How single mutations and pairs change a small protein binder, followed one candidate at a time

The target is the glucose-6-phosphate dehydrogenase NAD-binding domain-containing protein from Oscillatoriales, in the form of this chain: MAKTLILHGSSGDLSQRQILPALLILHKTGQLNSMKIIALAMEPWDTDTFASKMWEAMLAKNSVPKGYTESDWLDFVQEKVLYMNLNLEVSDEKQVA

The binder is a minibinder of 81 residues, and it starts as: MKKKYTIHVFSKNYRVEIDENNNIVVIDLKTGKEIRYSLEIISKFLEEDDEIFFVFDPEDGEVYPVFDDDGNFIGLLIVKN

The two are predicted to dock like this:
């Protein structure tokens, strides 16, 4: 049985300051195991764009965990994260958010 | 064979349900507003019988990892200051 974490509002300030740094640490310490992360937000991004935008945001907020590199972050995102733009997905289904 | 998901929510501000049309319904308990999206949007990323853990980015707070009795990470608890 696999586990999936859905992070709603994944591009927000708390995600940039605390949630994403914490998930990166958990990944690098082997504590995420089989868990995958679906990052949901309203920005019209793909996963690669989400990764670069959040890396820039974490740097700007000085929230990158000490000793962690952009390579660590990108490896984590590539292995564990799928970003999905809720705005486009909601529009495709003709539902209003 | 139908997919069956177990949903866990570590939030005082949000509730999550799956409706009869297989939509995820996120309910903001402070405002009563709802956001609906099809489970199929995320289903290609999910495996059968997945446990689903919802984490929300509220206004502010402190983030704590949650572990089960076996020491497995199962989510994040956000405590408002």
């Amino acid at each position: 049985m696999a586990k999936t974490l859905i992070l709603h509002g994944s591009s927000g300030d708390l995600s940039q300051r605390q949630i994403l740094p914490a998930l990166l640490i958990l990944h690098k310490t082997g504590q995420l195991n089989s868990m995958k992360i679906i990052a949901l937000a309203m920005e019209p991004w793909d996963t690669d764009t989400f990764a670069s935008k959040m890396w820039e945001a974490m740097l700007a907020k000085n929230s990158v965990p000490k000793g962690y590199t952009e390579s660590d972050w990108l490896d984590f995102v590539q292995e564990k994260v799928l970003y999905m733009n809720l705005n486009l997905e909601v529009s495709d289904e003709k539902q209003v958010a | 064979m139908k997919k069956k998901y177990t949903i866990h929510v570590f939030s005082k501000n949000y509730r999550v349900e799956i409706d009869e049309n297989n939509n995820i319904v996120v309910i903001d308990l402070k405002t009563g507003k709802e956001i609906r999206y099809s489970l199929e949007i995320i289903s290609k990323f999910l495996e059968e019988d997945d446990e689903i853990f919802f984490v929300f980015d509220p206004e502010d707070g402190e983030v704590y990892p949650v572990f089960d009795d076996d020491g497995n990470f199962i989510g994040l608890l956000i405590v408002k200051n």

Every structure and every outcome described here is a model's prediction, and none has been measured in an experiment.

The first candidate carries L46F/E62Q. In the starting binder, L46 sits in a loop and its side chain rests against T4 of the target. E62, on strand 6, makes only glancing contact with the target's Q18. Note on L46F/E62Q: predicted binding goes down. The starting design therefore stays the working design. The model does not settle on a reliable placement for this candidate, so its new contacts cannot be read. One possible reason is size, since phenylalanine is bulkier than leucine and may not fit in the space beside T4, but the two mutations came together and neither can be blamed alone.

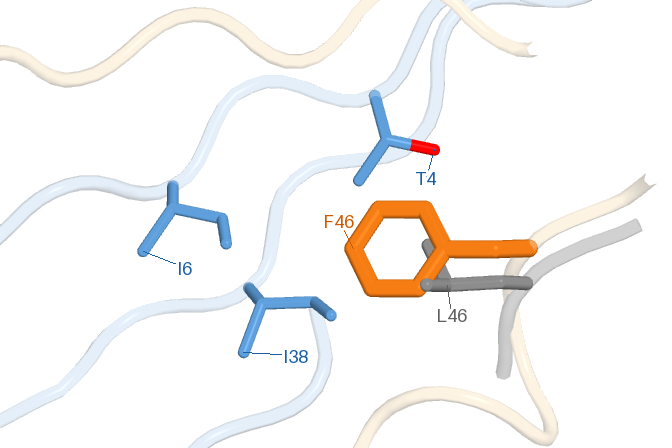
L46F in the binder, with T4, I6 and I38 of the target; the old side chain is gray, the new one orange and the target's residues blue. These views use one predicted model apiece and draw its polar contacts as dashes; the description keeps to bonds found in a majority of the models.

The next candidate carries Y37M/V63Y. Y37, on strand 4 of the binder, lies against H8, L40 and L86 of the target. V63, on strand 6, packs against the target's L14, Q18 and I19, and its backbone hydrogen-bonds to Q18. Flagging Y37M/V63Y: this candidate is probably a looser binder than the working design, which is kept. Once more the predicted placement is too uncertain to read contacts from. A plausible inference is that methionine, which has no aromatic ring, is a poor stand-in for tyrosine beside H8, though the change at V63 may matter as much.

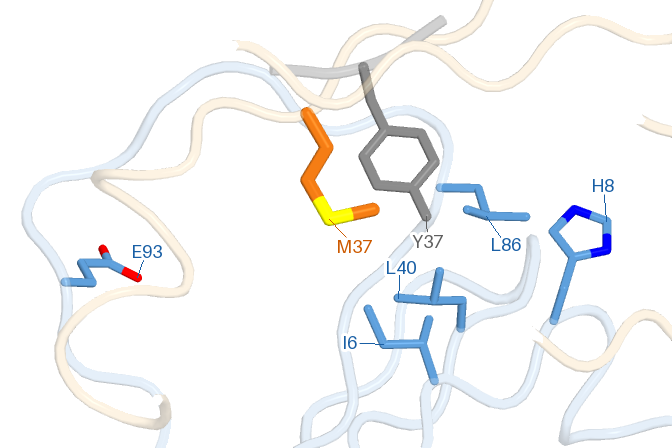
Y37M in the binder, with I6, H8, L40, L86 and E93 of the target.

Now take V55Y/D57Q. V55 is on strand 5, which pairs with a strand of the target. Its side chain touches the target's L5 and L7, and its backbone hydrogen-bonds with I6 and H8. D57, in the loop just after that strand, pairs through its backbone with H8, touches G9, G12 and L14, and hydrogen-bonds to S15 and to the backbone of L14 and S15. The thing to know about V55Y/D57Q is that it is predicted to leave the interaction with the target about where it was, so the working design does not change. Y55 keeps all the contacts of V55. Q57 keeps the backbone pairing with H8, the packing on G9 and L14, and a hydrogen bond to S15, but loses the rest. The likely reason for the small effect is that glutamine is still polar and can do part of what the aspartate did.

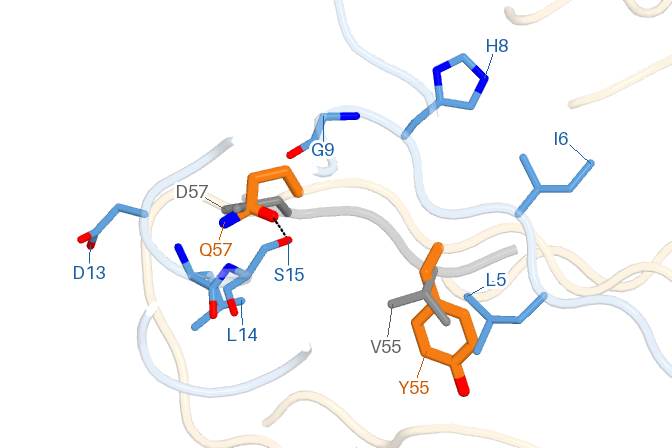
V55Y and D57Q in the binder, with L5, I6, H8, G9, D13, L14 and S15 of the target.

The next candidate has one mutation, D57G. It removes the whole side chain of D57, and with it the means of making the hydrogen bonds to L14 and S15 just described. Change: D57G. Predicted effect on the binder's hold on the target: much tighter. This candidate becomes the working design. G57 keeps only its backbone pairing with the target's H8. P58 next door no longer packs on L14, while L76 on strand 7 of the binder now reaches L23. A count of contacts would not have foretold this result. One inference is that the loop sits better against the target with no side chain at this position, which would also fit the lack of gain from glutamine.

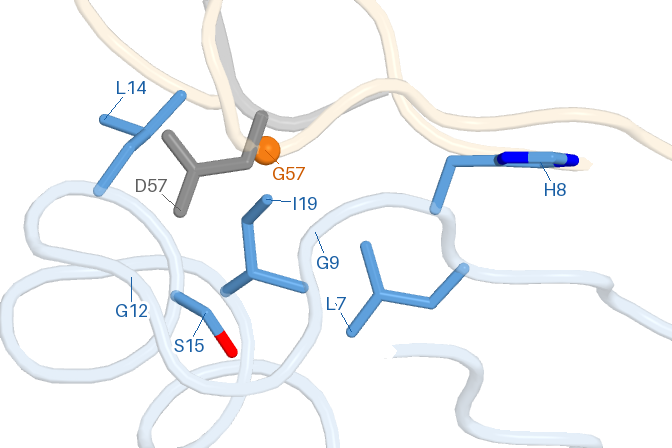
D57G in the binder, with L7, H8, G9, G12, L14, S15 and I19 of the target.

I41R/F53A follows. I41, on helix 1 of the binder, packs on M84 of the target. F53, on strand 5, lies over the target's K3 and M35, while its backbone pairs with T4 and I6. Swapping in I41R/F53A is predicted to leave the binder a stronger binder of the target, and the pair is carried forward. R41 still packs on M84 and adds a hydrogen bond to the backbone of N85. A53 keeps the backbone pairing and now touches L5, while D50 in the nearby loop loses its contact with A2. Arginine is long and polar, which probably lets it reach the backbone of N85 where isoleucine could not. How the gain divides between the two mutations is not yet clear.

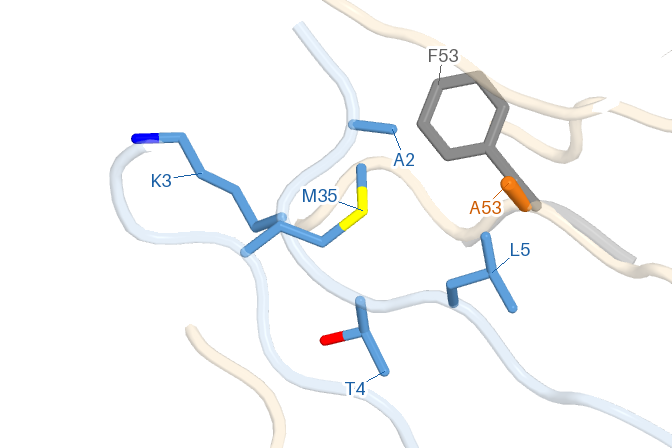
F53A in the binder, with A2, K3, T4, L5 and M35 of the target.

The next candidate has Y37L/E51M. In the working design Y37 hydrogen-bonds to the target's H8 as well as packing on H8, L40 and L86. E51, on strand 5, packs on M1 and A2, its side chain hydrogen-bonds to the backbone of M1, and its own backbone pairs with K3 and T4. Note on Y37L/E51M: binding is predicted to go down by a large margin. The working design stays as it is. No trustworthy placement emerges, so there are no new contacts to describe. Both mutations trade a polar group for a greasy one, and the likely cost is the hydrogen bonding that those side chains supply, though the pair does not show which loss matters more.

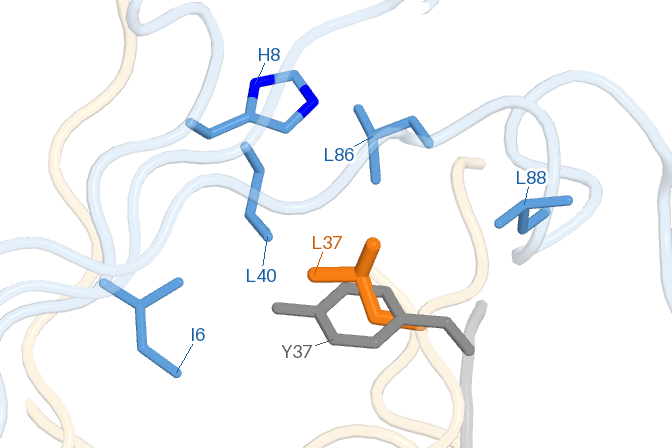
Y37L in the binder, with I6, H8, L40, L86 and L88 of the target.

Next comes G61W/F67H. G61 lies in the loop before strand 6, and its backbone hydrogen-bonds to the target's Q18. F67, further along strand 6, packs on Q31. Flagging G61W/F67H: probably far looser than the working design, which is retained. W61 only brushes L14 and Q18, and H67 only brushes Q31. The backbone hydrogen bond from V63 to Q18 is lost, as is the packing of F73 on L5. R41 gives up its bond to the backbone of N85 and forms a salt bridge with E89 instead. A reasonable inference is that tryptophan is too bulky for a spot where glycine brings the backbone close to the target, but F67H may share the blame.

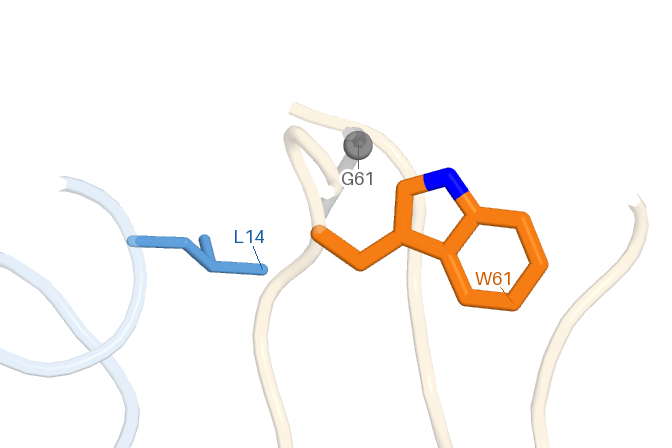
G61W in the binder, with L14 of the target.

R36K is a mild mutation that keeps the positive charge. R36, on strand 4 of the binder, only grazes S91 of the target. The thing to know about R36K is that it is predicted to strengthen the interaction with the target, and the candidate becomes the working design. K36 makes no lasting contact with the target at all. The only gain is elsewhere, where P58 now packs on G9. These contacts do not explain the improvement.

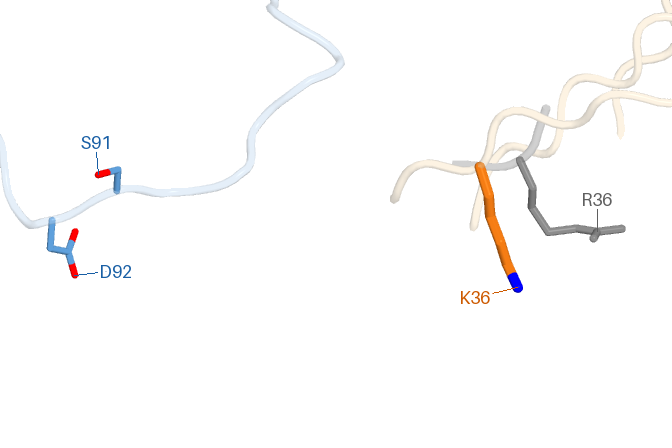
R36K in the binder, with S91 and D92 of the target.

L76M comes next. L76, on strand 7 of the binder, packs on I19 and L23 of the target. Change: L76M. Predicted effect on the binder's hold on the target: neither clearly tighter nor clearly looser. The working design keeps its leucine. M76 still packs on L23 and exchanges I19 for A22. The likely reason is that both side chains are greasy and similar in size, so one can do the other's work here.

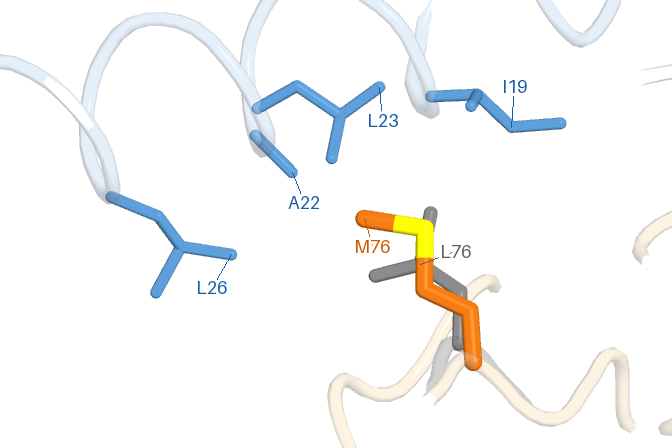
L76M in the binder, with I19, A22, L23 and L26 of the target.

A53F puts phenylalanine back at position 53, with every other mutation in the working design left in place. A53 packs on the target's L5, and its backbone pairs with T4 and I6. Swapping in A53F is predicted to leave the binder a weaker binder of the target, so the alanine stays. This suggests that alanine itself accounts for at least some of the earlier gain from I41R/F53A. Yet F53 packs on K3 and M35 and keeps its backbone pairing, while D50 and E51 both gain contact with A2. On the other side, F67 loses its packing on Q31. The contacts listed do not show why the smaller residue is favored.

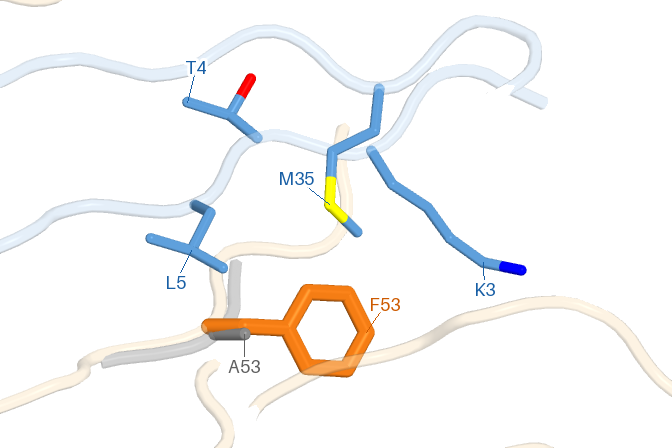
A53F in the binder, with K3, T4, L5 and M35 of the target.

D49V/F73M is next. D49 is in a loop and has no steady contact with the target. F73, in the loop before strand 7, sits among five greasy target residues: L5, L23, L26, L32 and M35. Note on D49V/F73M: predicted binding goes down, and by a lot. The working design is kept. The binder shifts on the target. V49 gains contact with A2, K3 and T4, but M73 holds only L26, and L76 loses both I19 and L23. Losing the broad aromatic ring from the greasy pocket is the likely problem, although this candidate alone cannot separate it from D49V.

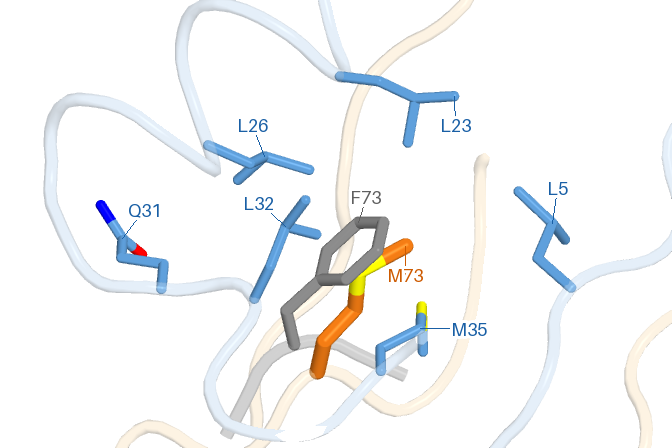
F73M in the binder, with L5, L23, L26, Q31, L32 and M35 of the target.

D49Q/I52N changes the same loop position and one on strand 5. D49 touches nothing steadily, while I52 packs on I6 of the target. Flagging D49Q/I52N: probably much looser than the working design, which does not change. The model gives no dependable placement, so new contacts cannot be described. The likely reason is that asparagine puts a polar group where a greasy one met I6, but D49Q was made at the same time.

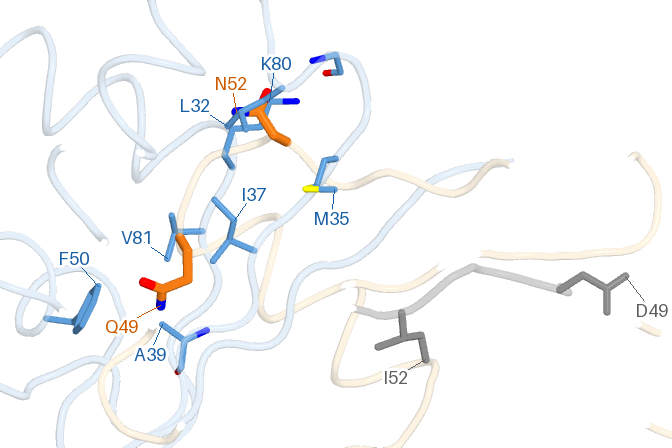
I52N and D49Q in the binder, laid onto the earlier design's placement, with L32, N33, M35, I37, A39, F50, K80 and V81 of the target.

Y37H tests position 37 by itself. Y37 hydrogen-bonds to the target's H8 and packs on H8, L40 and L86. The thing to know about Y37H is that it is predicted to weaken the interaction with the target, so tyrosine stays. H37 keeps the hydrogen bond to H8 and the packing on H8 and L86, but no longer packs on L40. Histidine is aromatic but smaller than tyrosine, which probably explains the lost reach.

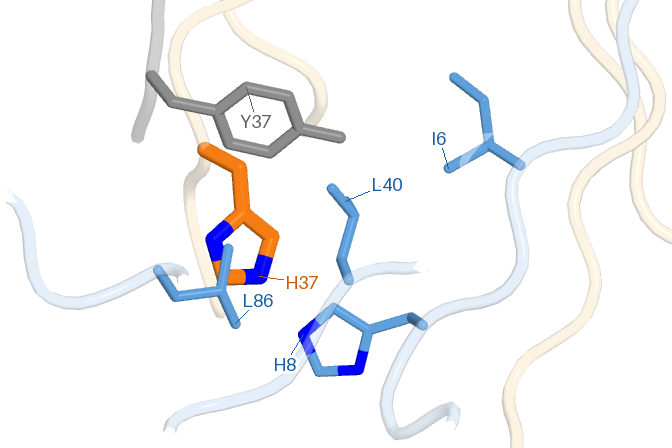
Y37H in the binder, with I6, H8, L40 and L86 of the target.

E62L replaces a charged residue on strand 6 with a greasy one. E62 only skims Q18 of the target. Change: E62L. Predicted effect on the binder's hold on the target: looser. The working design keeps E62. L62 skims Q18 just as lightly. Elsewhere E51 gains a salt bridge with K3, R41 packs on M84, and A53 loses L5. That mixed picture does not account for the result.

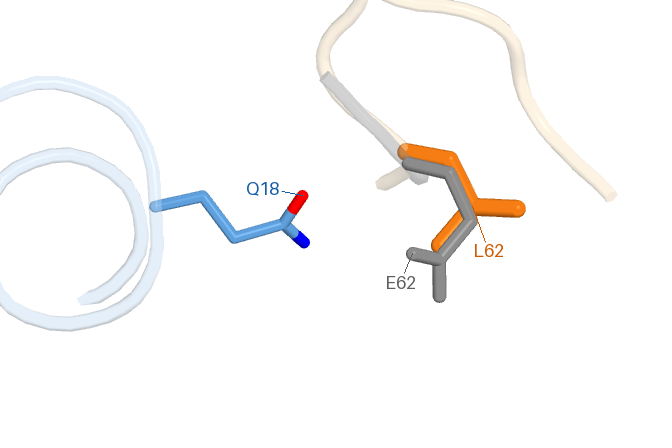
E62L in the binder, with Q18 of the target.

F73M now appears without a partner. F73 still fills the pocket formed by the target's L5, L23, L26, L32 and M35. Swapping in F73M is predicted to leave the binder a far weaker binder of the target, and the phenylalanine stays. M73 only grazes K3 and M35. A53 loses L5, and L76 loses I19 and L23, so the damage spreads beyond the mutated residue. The likely reason is that methionine lacks the broad, flat ring that fills this pocket. F73M is thus enough by itself for a large predicted loss, without D49V.

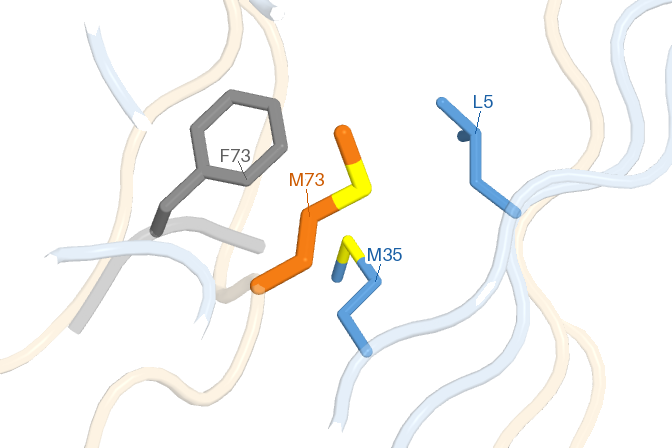
F73M, with the old binder laid onto the new placement, and L5 and M35 of the target.

R41E/A53F reverses the charge on helix 1 and restores the large ring on strand 5. R41 hydrogen-bonds to the backbone of the target's N85 and packs on L86. A53 packs on L5. Note on R41E/A53F: binding is predicted to go down sharply. The working design stays. E41 only grazes M84 and E89, while F53 packs on K3 and M35, and E47, D50 and E51 all gain contact with A2. A53F alone already lowers predicted binding, so R41E may well add to the harm, perhaps because it brings a negative charge near the negative charge of E89.

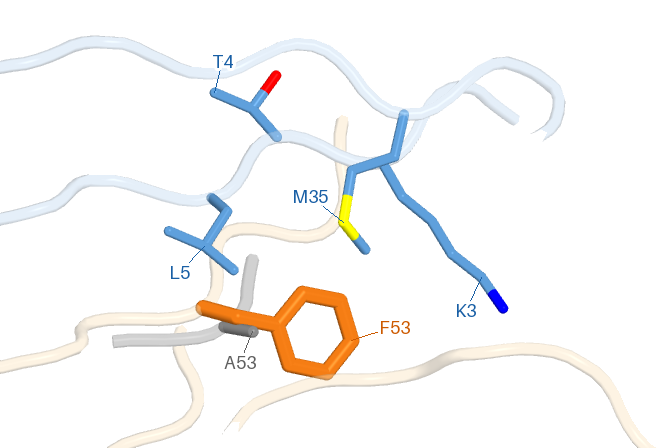
A53F in the binder, with K3, T4, L5 and M35 of the target.

P58E/I74V changes a loop residue and one on strand 7. P58 packs on the target's G9, and I74 only grazes M35. Flagging P58E/I74V: probably tighter than the working design, and so carried forward in its place. E58 packs on H8 and G9, and its side chain hydrogen-bonds to the backbone of G9. V74 still makes only light contact, now with A2 and M35. D50 also gains a hydrogen bond to the backbone of K3. Glutamate has a polar side chain able to make the new bond to G9, where proline's could not, and that is the likelier source of the gain, though I74V is not tested separately.

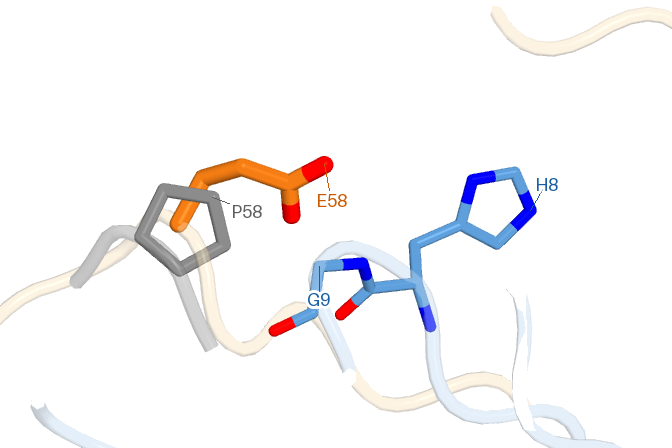
P58E in the binder, with H8 and G9 of the target.

Y37I puts a branched, greasy residue at position 37. Y37 still has its hydrogen bond to H8 and its packing on H8, L40 and L86 of the target. The thing to know about Y37I is that it is predicted to weaken the interaction with the target, and the working design keeps Y37. I37 packs only on L86, and E58 loses its hydrogen bond to the backbone of G9. Isoleucine has neither the ring nor the hydroxyl of tyrosine, which probably explains the lost contact with H8.

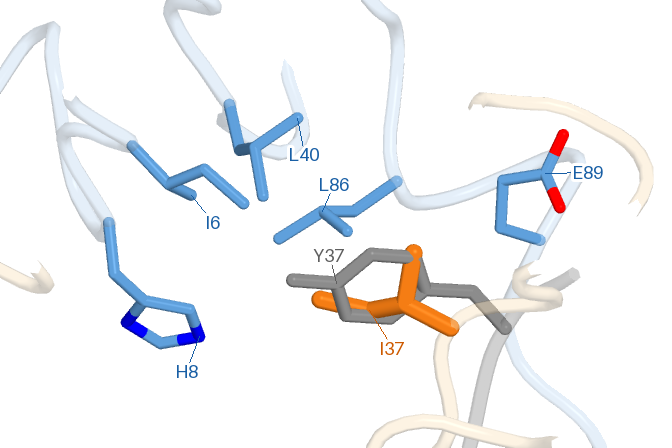
Y37I in the binder, with I6, H8, L40, L86 and E89 of the target.

Y37E/D60A also alters position 37, together with a loop residue. Y37 makes the contacts just listed, and D60 forms a salt bridge with R17 of the target. Change: Y37E/D60A. Predicted effect on the binder's hold on the target: looser. The working design is kept. E37 barely meets L86, and A60 touches nothing steadily. D50 loses its bond to the backbone of K3, and A53 loses L5. Alanine has no charge to pair with R17, which is one likely cost, but the loss cannot be divided between the two mutations.

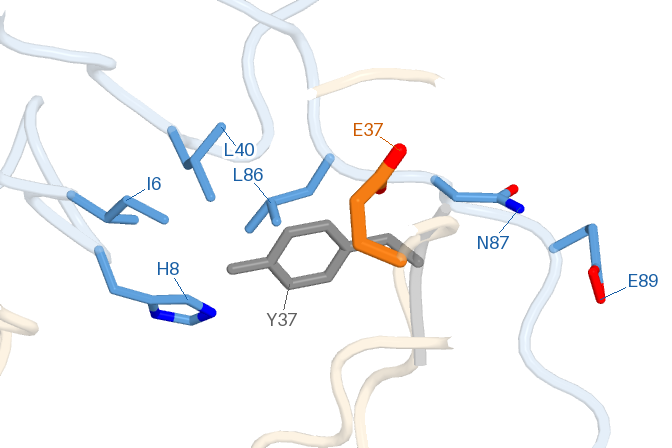
Y37E in the binder, with I6, H8, L40, L86, N87 and E89 of the target.

The best design overall is the one that gained P58E/I74V. It differs from the start by R36K, I41R, F53A, D57G, P58E and I74V, and it is predicted to bind far better than the start. Its sequence is: MKKKYTIHVFSKNYRVEIDENNNIVVIDLKTGKEIKYSLERISKFLEEDDEIAFVFGEEDGEVYPVFDDDGNFVGLLIVKN

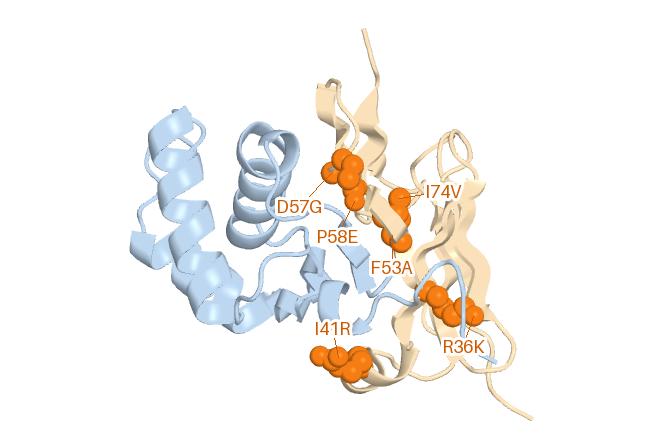
The whole final complex, with the target pale blue, the binder pale orange and the side chains that differ from the start shown as orange spheres.

What does this target want from a binder? The predictions favor a strand, residues 51 to 57 of the binder, that pairs backbone to backbone with the target's K3 to H8. Along it, I52, F54 and V55 offer greasy side chains to I6, L5 and L7. Position 53 favors small alanine over phenylalanine, and position 57 favors glycine, even though the larger residues make more contacts there.

Two aromatic residues matter most clearly. F73 fills the pocket of L5, L23, L26, L32 and M35, and methionine is a poor substitute. Y37 combines a ring with a hydrogen bond at H8, and neither histidine nor isoleucine matches it in predictions when tried alone. Near F73, position 76 needs a greasy side chain, and leucine and methionine serve about equally well.

Around the edge, polar and charged groups seem to suit the target. R41 near N85 and E58 at G9 both arrived in pairs that improved predicted binding, so their own shares remain uncertain. D60 facing R17 is worth keeping for its salt bridge, though its loss was tested only alongside Y37E. E62 is best left alone, since leucine lowers predicted binding for no visible reason.

The predictions advise against shrinking or flattening the character of the two aromatic anchors, and against refilling position 53. With less certainty, because other mutations were present, they also advise against a bulky residue at G61, a polar one at I52 and a negative charge at position 41. The broader lesson is that more contacts do not always mean a better predicted binder: D57G loses several and still brings a large predicted gain.